Mutating an antibody against a bacterial DUF6957 family protein

The target, a DUF6957 family protein: MSTPTEALNGLDLCVQEAADLVEREYGPGQRWCLVKHWTMLTVAGVGQPLLYAETVIHDSAGRFAQGEWVRTSPAVEPPANGLFRTRNTLYILNGPGAAASTTPQVVLSLH

The starting antibody Fv: VH: EVQLVESGGGLVQPGGSLRLSCAASGFTFSDYYMHWVRQAPGKGLEWVARIDVKRSFTRYADSVKGRFTISADTSKNTAYLQMNSLRAEDTAVYYCARADGYRSSNSSPFDYWGQGTLVTVSS VL: DIQMTQSPSSLSASVGDRVTITCRASQDIGSDFDEALAWYQQKPGKAPKLLIYWNTTLQSGVPSRFSGSGSGTDFTLTISSLQPEDFATYYCQQLDIFPLTFGQGTKVEIK

The predicted pose of the binder on its target:
């Protein structure tokens, strides 16, 4: 399935730096997830993008082991500054990534 | 039609081992997570283990970590649960179930279940 | 671990009654996915059957008298008009954080 793709750059944080940033800016109770090789997906009929990340580096809540992948719910605000917020998780986008447009059918086939 | 068929249950002494199999058909096996869930006689459901068939990542309940190993063989469309160092509290019907792999390691429901295989751990 | 507590443990009701089963999580399971909650029906001697997933989505082939609602820590399964074939045990399951725990079950008996 072919989609238009735009290259983007995220942050460059180790796990401790990400943890420190989250605690400082959002407080010690904020769930967060550091990821790499990520794509923000604009899906037809969905008002905010979803995040697809091939590799989880660290998930503060233990939902994902290191190396697992994730596809999120839509962002609750426009993503910016290497951060992607969902309703209860702050995703921290490390390294190179992309933005692309796609369809619900393609999103359901990602894994 | 989607089918999941468990086998390999039986009577075993404490400290013994069994290997359960879950033969899958009717769907693309590598697109799914496979789970084992057990139910002790007269009790509720307890999640035991999961494998991401495509990526081979595994997760286990604390009660079975180090004793049970989940695996999958895509050439046979079969998931396995190797159970070692069995204890009386492992006595249960063991179900396999699948979950759609369209999300990472969780949040997908178990939409098809096998009929279960009984494991009895008794002296 | 997240504990899931169902209430009541058992109930008896007449055909046609509205039945409500609650499921409470020991911590907020409002992940990115409000829908990380499923309900299963199990009849004696049978495997569980998925009724509702993502909290409110009815599985194909399940009668429309079944519905789910709630958010955060409190979730409800409702049977709007109980039928004789609804005699079963019902389980909720959280799908947010490993281990993927089930409630202890609610046995529904028809008077």
């Amino acid at each position: 399935m072919s989609t238009p793709t735009e290259a983007l750059n995220g942050l460059d944080l180790c796990v401790q730096e990400a943890a420190d940033l989250v605690e400082r800016e959002y407080g010690p109770g904020q769930r967060w997830c550091l990821v790499k090789h990520w794509t923000m997906l604009t899906v037809a009929g969905v008002g905010q993008p979803l995040l697809y990340a091939e590799t989880v580096i660290h998930d503060s809540a233990g939902r994902f082991a290191q190396g697992e992948w994730v596809r999120t719910s839509p962002a609750v605000e426009p993503p910016a500054n290497g951060l992607f917020r969902t309703r209860n998780t702050l995703y921290i986008l490390n390294g190179p990534g992309a933005a692309a447009s796609t369809t619900p059918q393609v999103v359901l086939s990602l894994h | 039609e989607v089918q999941l068929v468990e086998s390999g249950g039986g009577l075993v002494q404490p400290g013994g081992s069994l290997r359960l199999s879950c033969a899958a058909s009717g769907f693309t096996f590598s697109d799914y997570y496979m789970h084992w869930v057990r139910q002790a006689p007269g009790k509720g459901l307890e999640w035991v283990a999961r494998i991401d068939v495509k990526r081979s990542f595994t997760r286990y309940a604390d009660s079975v970590k180090g004793r049970f190993t989940i695996s999958a063989d895509t050439s046979k469309n079969t998931a396995y649960l190797q159970m070692n160092s069995l204890r009386a509290e492992d006595t249960a019907v063991y179900y396999c179930a699948r979950a759609d792999g369209y999300r990472s390691s969780n949040s997908s429901p178990f939409d098809y279940w096998g009929q279960g295989t009984l494991v009895t751990v008794s002296s | 671990d997240i504990q899931m507590t169902q209430s009541p443990s058992s109930l008896s009701a007449s055909v046609g009654d509205r039945v409500t089963i609650t499921c409470r999580a020991s911590q907020d399971i409002g992940s990115d996915f409000d829908e990380a909650l499923a309900w299963y029906q199990q009849k004696p001697g049978k495997a569980p059957k998925l009724l509702i997933y993502w909290n409110t989505t009815l599985q194909s082939g399940v009668p429309s008298r079944f519905s789910g609602s709630g958010s955060g820590t409190d979730f409800t399964l409702t049977i709007s008009s109980l039928q004789p074939e609804d005699f079963a045990t019902y389980y909720c399951q959280q799908l947010d954080i490993f281990p993927l725990t089930f409630g202890q079950g609610t046995k529904v008996e028809i008077k």

The site consists mostly of target loops. The heavy chain meets the stretch from Gly62 to Arg71 and the terminal His111, while the light chain reaches Ser73, Thr86, Arg87 and their neighbors. Numbering is sequential along each chain rather than by an antibody scheme. All structures and binding effects here are computed predictions, not measurements. Each variant is built on the best design so far, called the reference, and compared with it.

The first variant carries light-chain F33W/I97V. Phe33 rests on target Thr72 and Ser73, while Ile97 grazes Arg31, Ala61 and Arg63. The modelled interaction gets stronger, and both mutations enter the reference. Trp33 also reaches target Leu50, and Val97 settles against Ala61. Better packing is a likely reason, though either mutation could be responsible.

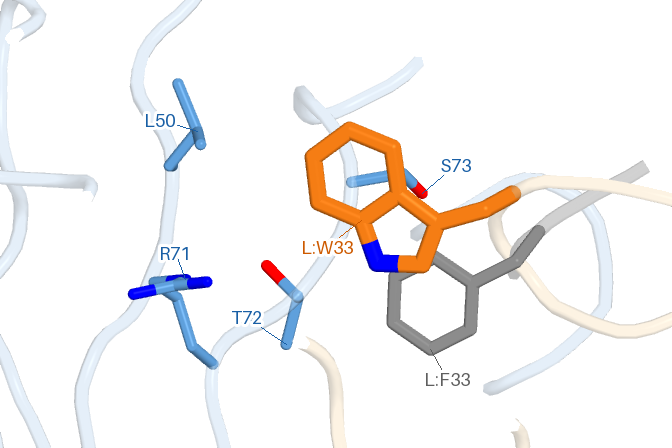
Light-chain F33W, with the old side chain gray, the new one orange, and target Leu50, Thr72 and Ser73 blue. The close-ups each come from a single predicted structure, whose polar contacts are dashed; the text counts only contacts that most of the models share.

Heavy-chain K54V/R55L replaces two residues that hydrogen-bond to target His111. Arg55 also lies against Trp69 and bonds to Tyr52 and the Glu54 backbone. The pair is predicted to diminish binding greatly. No reliable pose emerges, perhaps because aliphatic side chains cannot supply those hydrogen bonds.

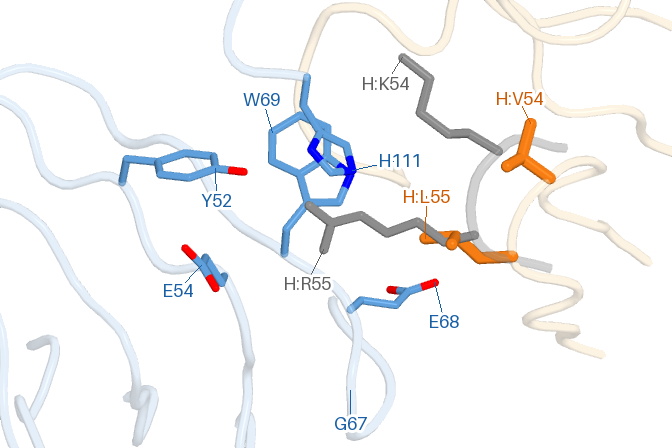
Heavy-chain K54V/R55L beside target Tyr52, Glu54, Trp69 and His111.

Next, heavy-chain G101V joins light-chain S31G. Gly101 only brushes target Trp69 and His111, and the Ser31 backbone bonds to target Arg87. The modelled interaction gets much stronger, making this the reference. Val101 packs against Trp69 and His111, its backbone bonds to target Arg71, and heavy-chain Asp52 gains a bond to Trp69. Valine plausibly fills a gap. Gly31 makes little contact, but its flexibility may also help.

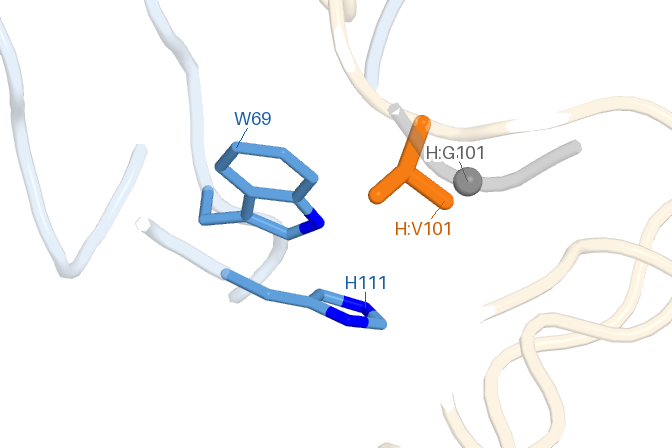
Heavy-chain G101V with target Trp69 and His111.

In heavy-chain K54T/F57Y, the original lysine leans on target His111 and the phenylalanine covers Gly67 and Glu68. Predicted binding falls sharply. Tyr57 adds a hydrogen bond to the Gly67 backbone, but Thr54 has no lasting contact, and heavy-chain Asp52 and Arg55 lose hydrogen bonds. Disturbing that network may cost more than the hydroxyl gains.

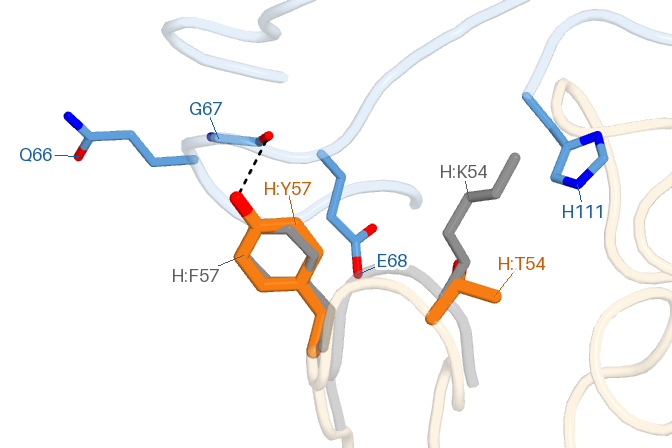
Heavy-chain K54T/F57Y near target Gly67, Glu68 and His111.

Heavy-chain F57S/S104A removes the same ring, along with a serine that touches target Trp69 and bonds to the Arg71 backbone. The modelled interaction gets weaker. Ser57 bonds to target Glu68 but leaves Gly67, and Ala104 only skims Arg71. Lost aromatic packing and the missing hydroxyl could both matter.

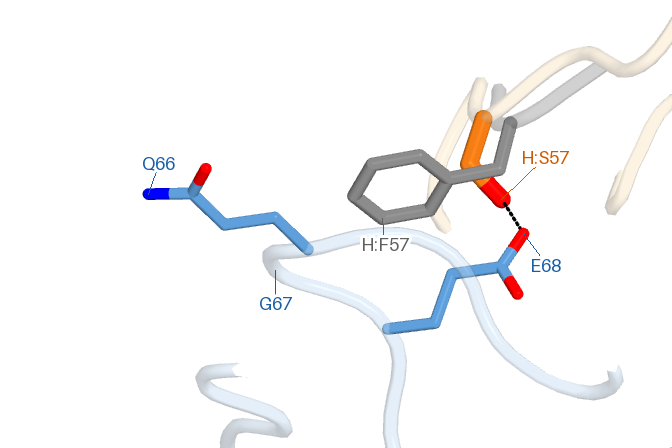
Heavy-chain F57S beside target Gln66, Gly67 and Glu68.

Heavy-chain V101F/S105K enlarges the valine on target Trp69 and His111 and replaces a serine bonded to the Arg71 backbone. This is predicted to diminish binding. Phe101 keeps the valine's contacts, whereas Lys105 trades Arg71 for target Phe64 and Trp69. That trade may be unfavorable, although crowding by phenylalanine is also possible.

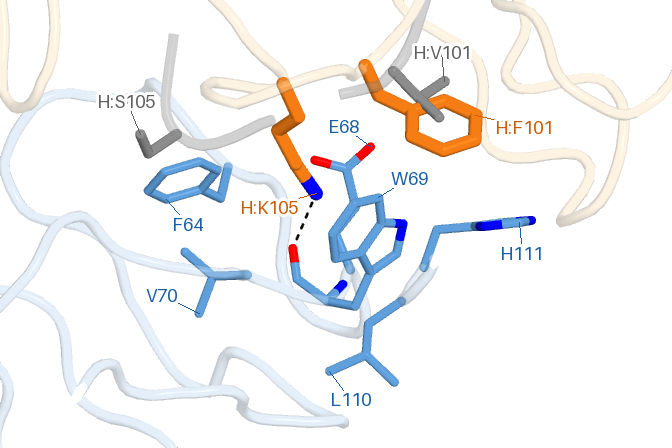
Heavy-chain V101F/S105K near target Phe64, Trp69 and His111, with the old binder overlaid on the new pose.

Heavy-chain R50Y/S105R alters Arg50, which forms a salt bridge with target Glu68, and the same Arg71-bonded serine. The modelled interaction becomes far weaker. Tyr50 hydrogen-bonds to Glu68 and Arg105 takes over the salt bridge, but heavy-chain positions 101 and 105 both lose their bonds to Arg71. Relocating a charge apparently does not preserve the surrounding fit.

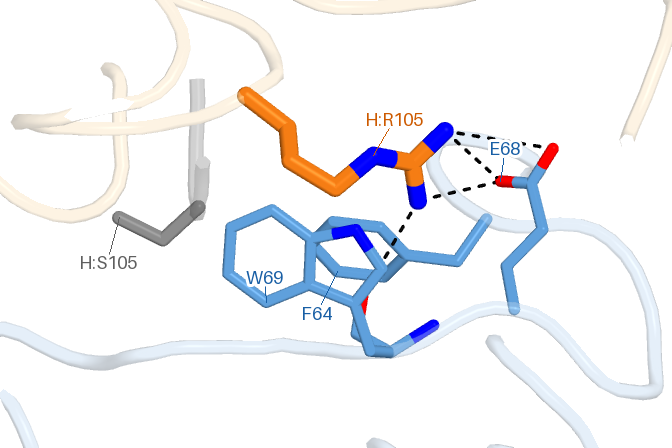
Heavy-chain S105R near target Phe64, Glu68 and Trp69, with the old binder overlaid on the new pose.

Another variant combines heavy-chain R50S with light-chain D32F. Arg50 pairs with target Glu68, and Asp32 hydrogen-bonds to target Ser73 and Thr86. A large loss of binding is predicted, and the antibody cannot be placed with confidence. Both chains probably lose a polar anchor at once.

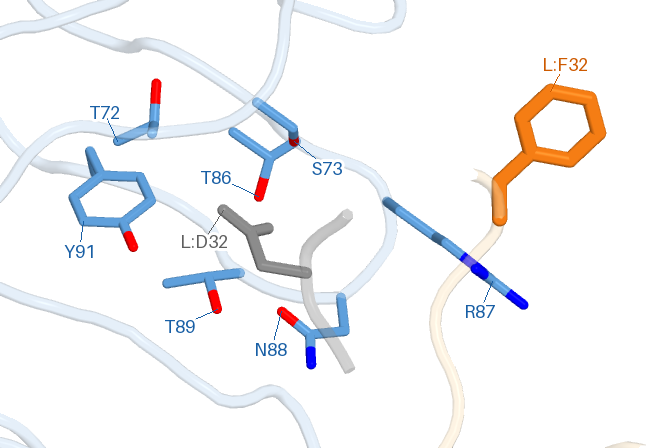
Light-chain D32F, overlaid on the earlier pose, near target Ser73, Thr86 and Tyr91.

Heavy-chain R50S/R55K changes the partner of target Glu68 and the arginine bonded to target Tyr52, Glu54 and His111. The modelled interaction gets much weaker. Ser50 makes no steady contact, and Lys55 retains only the packing on target Trp69. Lysine keeps the charge but seems unable to replace arginine's branched array of hydrogen-bond donors, and the lost salt bridge may add to the cost.

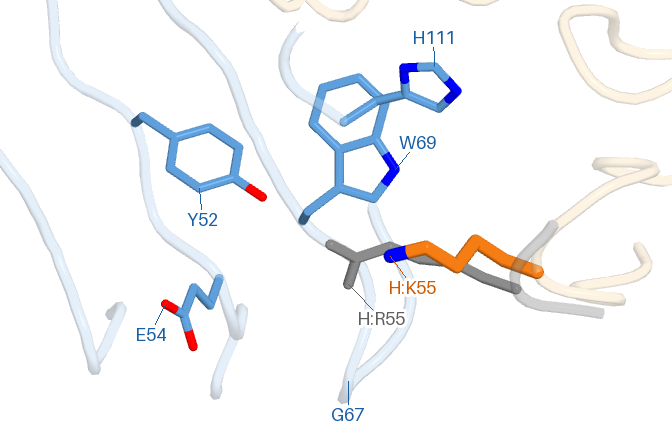
Heavy-chain R55K with target Tyr52, Glu54, Trp69 and His111.

Heavy-chain S105G is then paired with light-chain Q27L. Ser105 bonds to the backbone of target Arg71 through both its own backbone and its hydroxyl, while Gln27 just reaches target Arg31. The change is predicted to diminish binding. Neither new residue stays in contact with the target. Since the glutamine touched so little, the serine's lost bonds are the likelier cause.

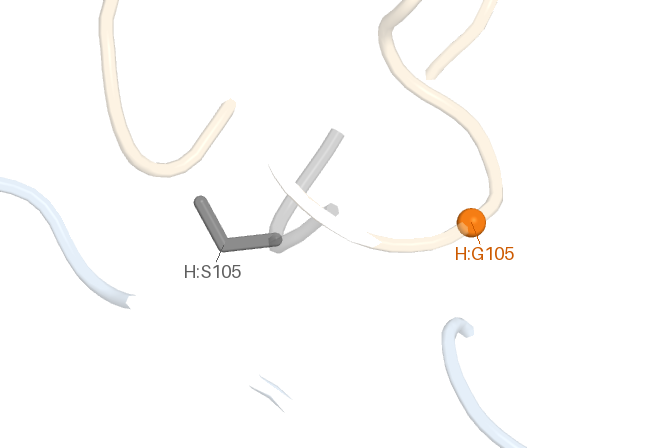
Heavy-chain S105G, with the old binder overlaid on the new pose and no target residue near enough to draw.

Heavy-chain R55T/F57L exchanges the arginine bonded to target Tyr52, Glu54 and His111, and the ring over target Gly67 and Glu68. Predicted binding drops steeply. There is no dependable pose to inspect, but threonine is probably too short for arginine's bonds, and leucine lacks a flat aromatic face.

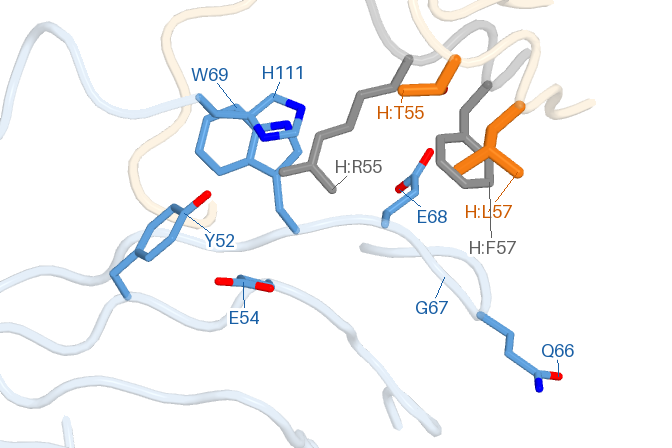
Heavy-chain R55T/F57L near target Tyr52, Gly67, Glu68, Trp69 and His111.

In heavy-chain R59K/S105D, the original arginine bonds to the backbone of target Gly62 and Arg63, and the serine to that of Arg71. The modelled interaction gets weaker. Lys59 makes only glancing contacts, and Asp105 rests against target Phe64. Both lose their hydrogen bonds, so either could be responsible. Positive, negative and absent side chains at position 105 have all given up Arg71, which suggests that a small hydroxyl suits this spot.

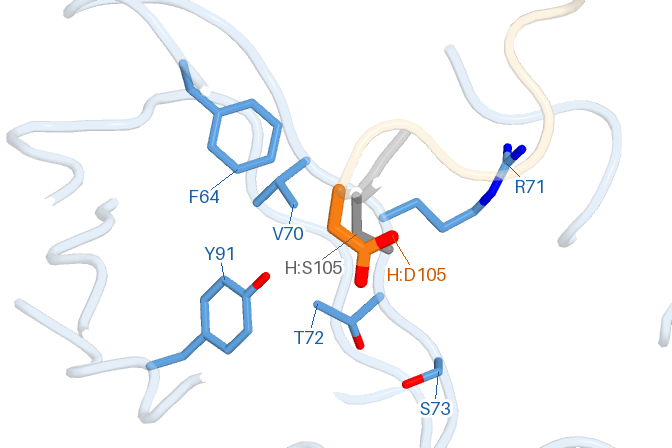
Heavy-chain S105D near target Phe64, Val70 and Arg71.

Heavy-chain S104R comes with light-chain D32S. Ser104 touches target Trp69 and bonds to the Arg71 backbone, while Asp32 holds target Ser73 and Thr86. The modelled interaction is far weaker, and the pose is uncertain. Arginine may be too large for the serine's space, and serine probably cannot reproduce the carboxylate's bonds.

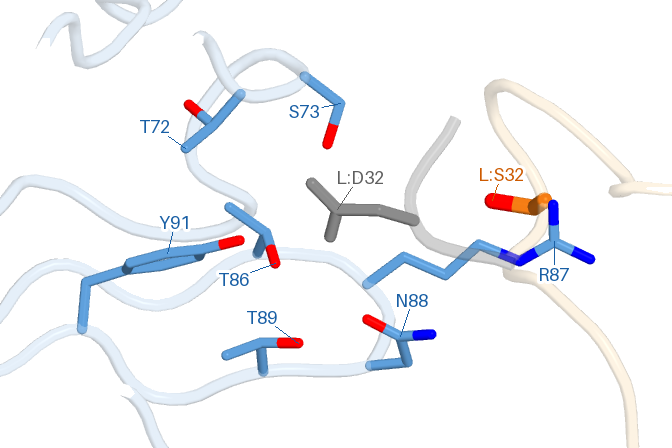
Light-chain D32S, overlaid on the earlier pose, near target Ser73, Thr86 and Tyr91.

Heavy-chain S104W and light-chain D32Y put aromatic rings in place of the same Arg71-bonded serine and the aspartate on target Ser73 and Thr86. They are predicted to diminish binding severely. No trustworthy pose results, so crowding and lost hydrogen bonds are only plausible explanations.

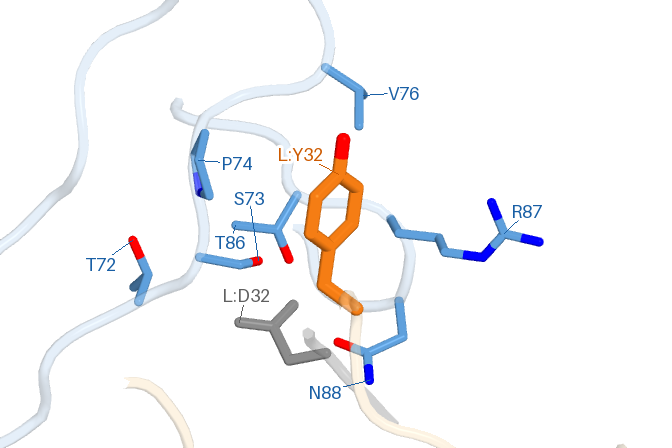
Light-chain D32Y near target Ser73, Pro74, Thr86 and Arg87.

Light-chain D32Y is next combined with heavy-chain D31V. Heavy-chain Asp31 only grazes target His111, whereas light-chain Asp32 bonds to target Ser73 and Thr86. The modelled interaction gets much weaker, and the antibody's placement is unresolved. Every variant that replaces light-chain Asp32 has ended this way, whatever its partner mutation, so the aspartate is probably an anchor, though it is never changed alone.

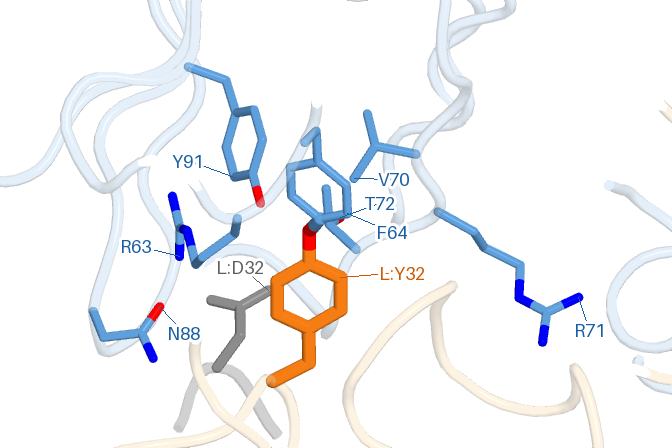
Light-chain D32Y near target Arg71, Thr72, Asn88 and Tyr91.

Heavy-chain Y102R is paired with light-chain D34G. Tyr102 lies against target Leu108 and bonds through its backbone to target Arg71, while Asp34 scarcely meets target Arg87. The pair is predicted to boost binding and becomes the reference. Arg102 keeps both of the tyrosine's contacts, and Gly34 remains marginal. Nearby, light-chain Gly31 gains a backbone bond to Arg87, but Asp32 loses its backbone bond to target Ser73 and Trp33 leaves target Leu50. These contacts do not clearly explain the gain.

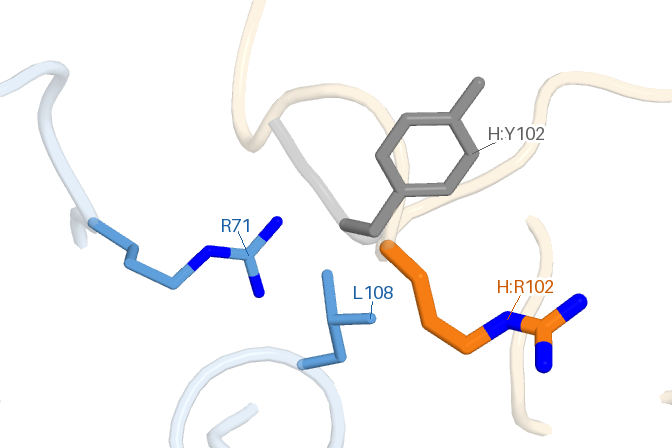
Heavy-chain Y102R with target Arg71 and Leu108.

The best design overall carries heavy-chain G101V/Y102R and light-chain S31G/F33W/D34G/I97V. Its modelled interaction is far stronger than that of the starting antibody, and its interface is predicted with confidence.

Its sequence: VH: EVQLVESGGGLVQPGGSLRLSCAASGFTFSDYYMHWVRQAPGKGLEWVARIDVKRSFTRYADSVKGRFTISADTSKNTAYLQMNSLRAEDTAVYYCARADVRRSSNSSPFDYWGQGTLVTVSS VL: DIQMTQSPSSLSASVGDRVTITCRASQDIGGDWGEALAWYQQKPGKAPKLLIYWNTTLQSGVPSRFSGSGSGTDFTLTISSLQPEDFATYYCQQLDVFPLTFGQGTKVEIK

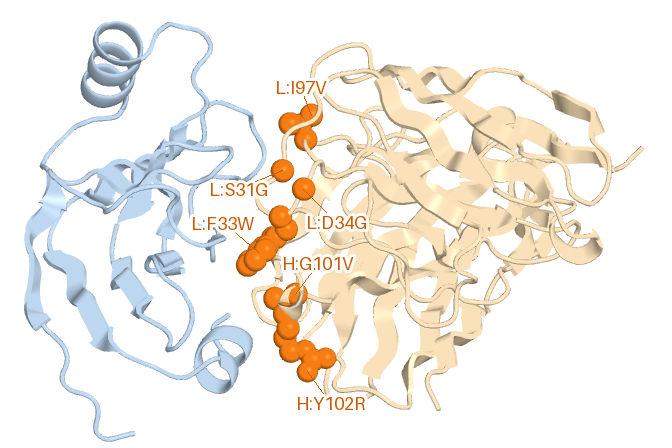
The whole final complex, with the target pale blue, the antibody pale orange, and the side chains that differ from the start as orange spheres.

The predictions favor keeping the polar anchors, although paired mutations leave individual contributions uncertain. On the heavy chain, that means arginine at 50 for target Glu68, arginine at 55 for target Tyr52, Glu54 and His111, arginine at 59 for target Gly62 and Glu68, and small serines at 104 and 105 beside target Arg71. Heavy-chain Asp52 and Lys54 support the contact with target His111. On the light chain, the key residue appears to be aspartate at 32, against target Ser73 and Thr86, while Glu35 and Asp96 pair with target Arg87 and Arg31.

Around these anchors, the predictions favor snug packing: heavy-chain valine at 101 on target Trp69 and His111, phenylalanine at 57 over target Gly67 and Glu68, a long side chain at 102 on target Leu108, and light-chain tryptophan at 33 near target Ser73. They disfavor replacing light-chain Asp32, shortening the anchoring arginines even to lysine, and adding bulk or charge at heavy-chain 104 and 105.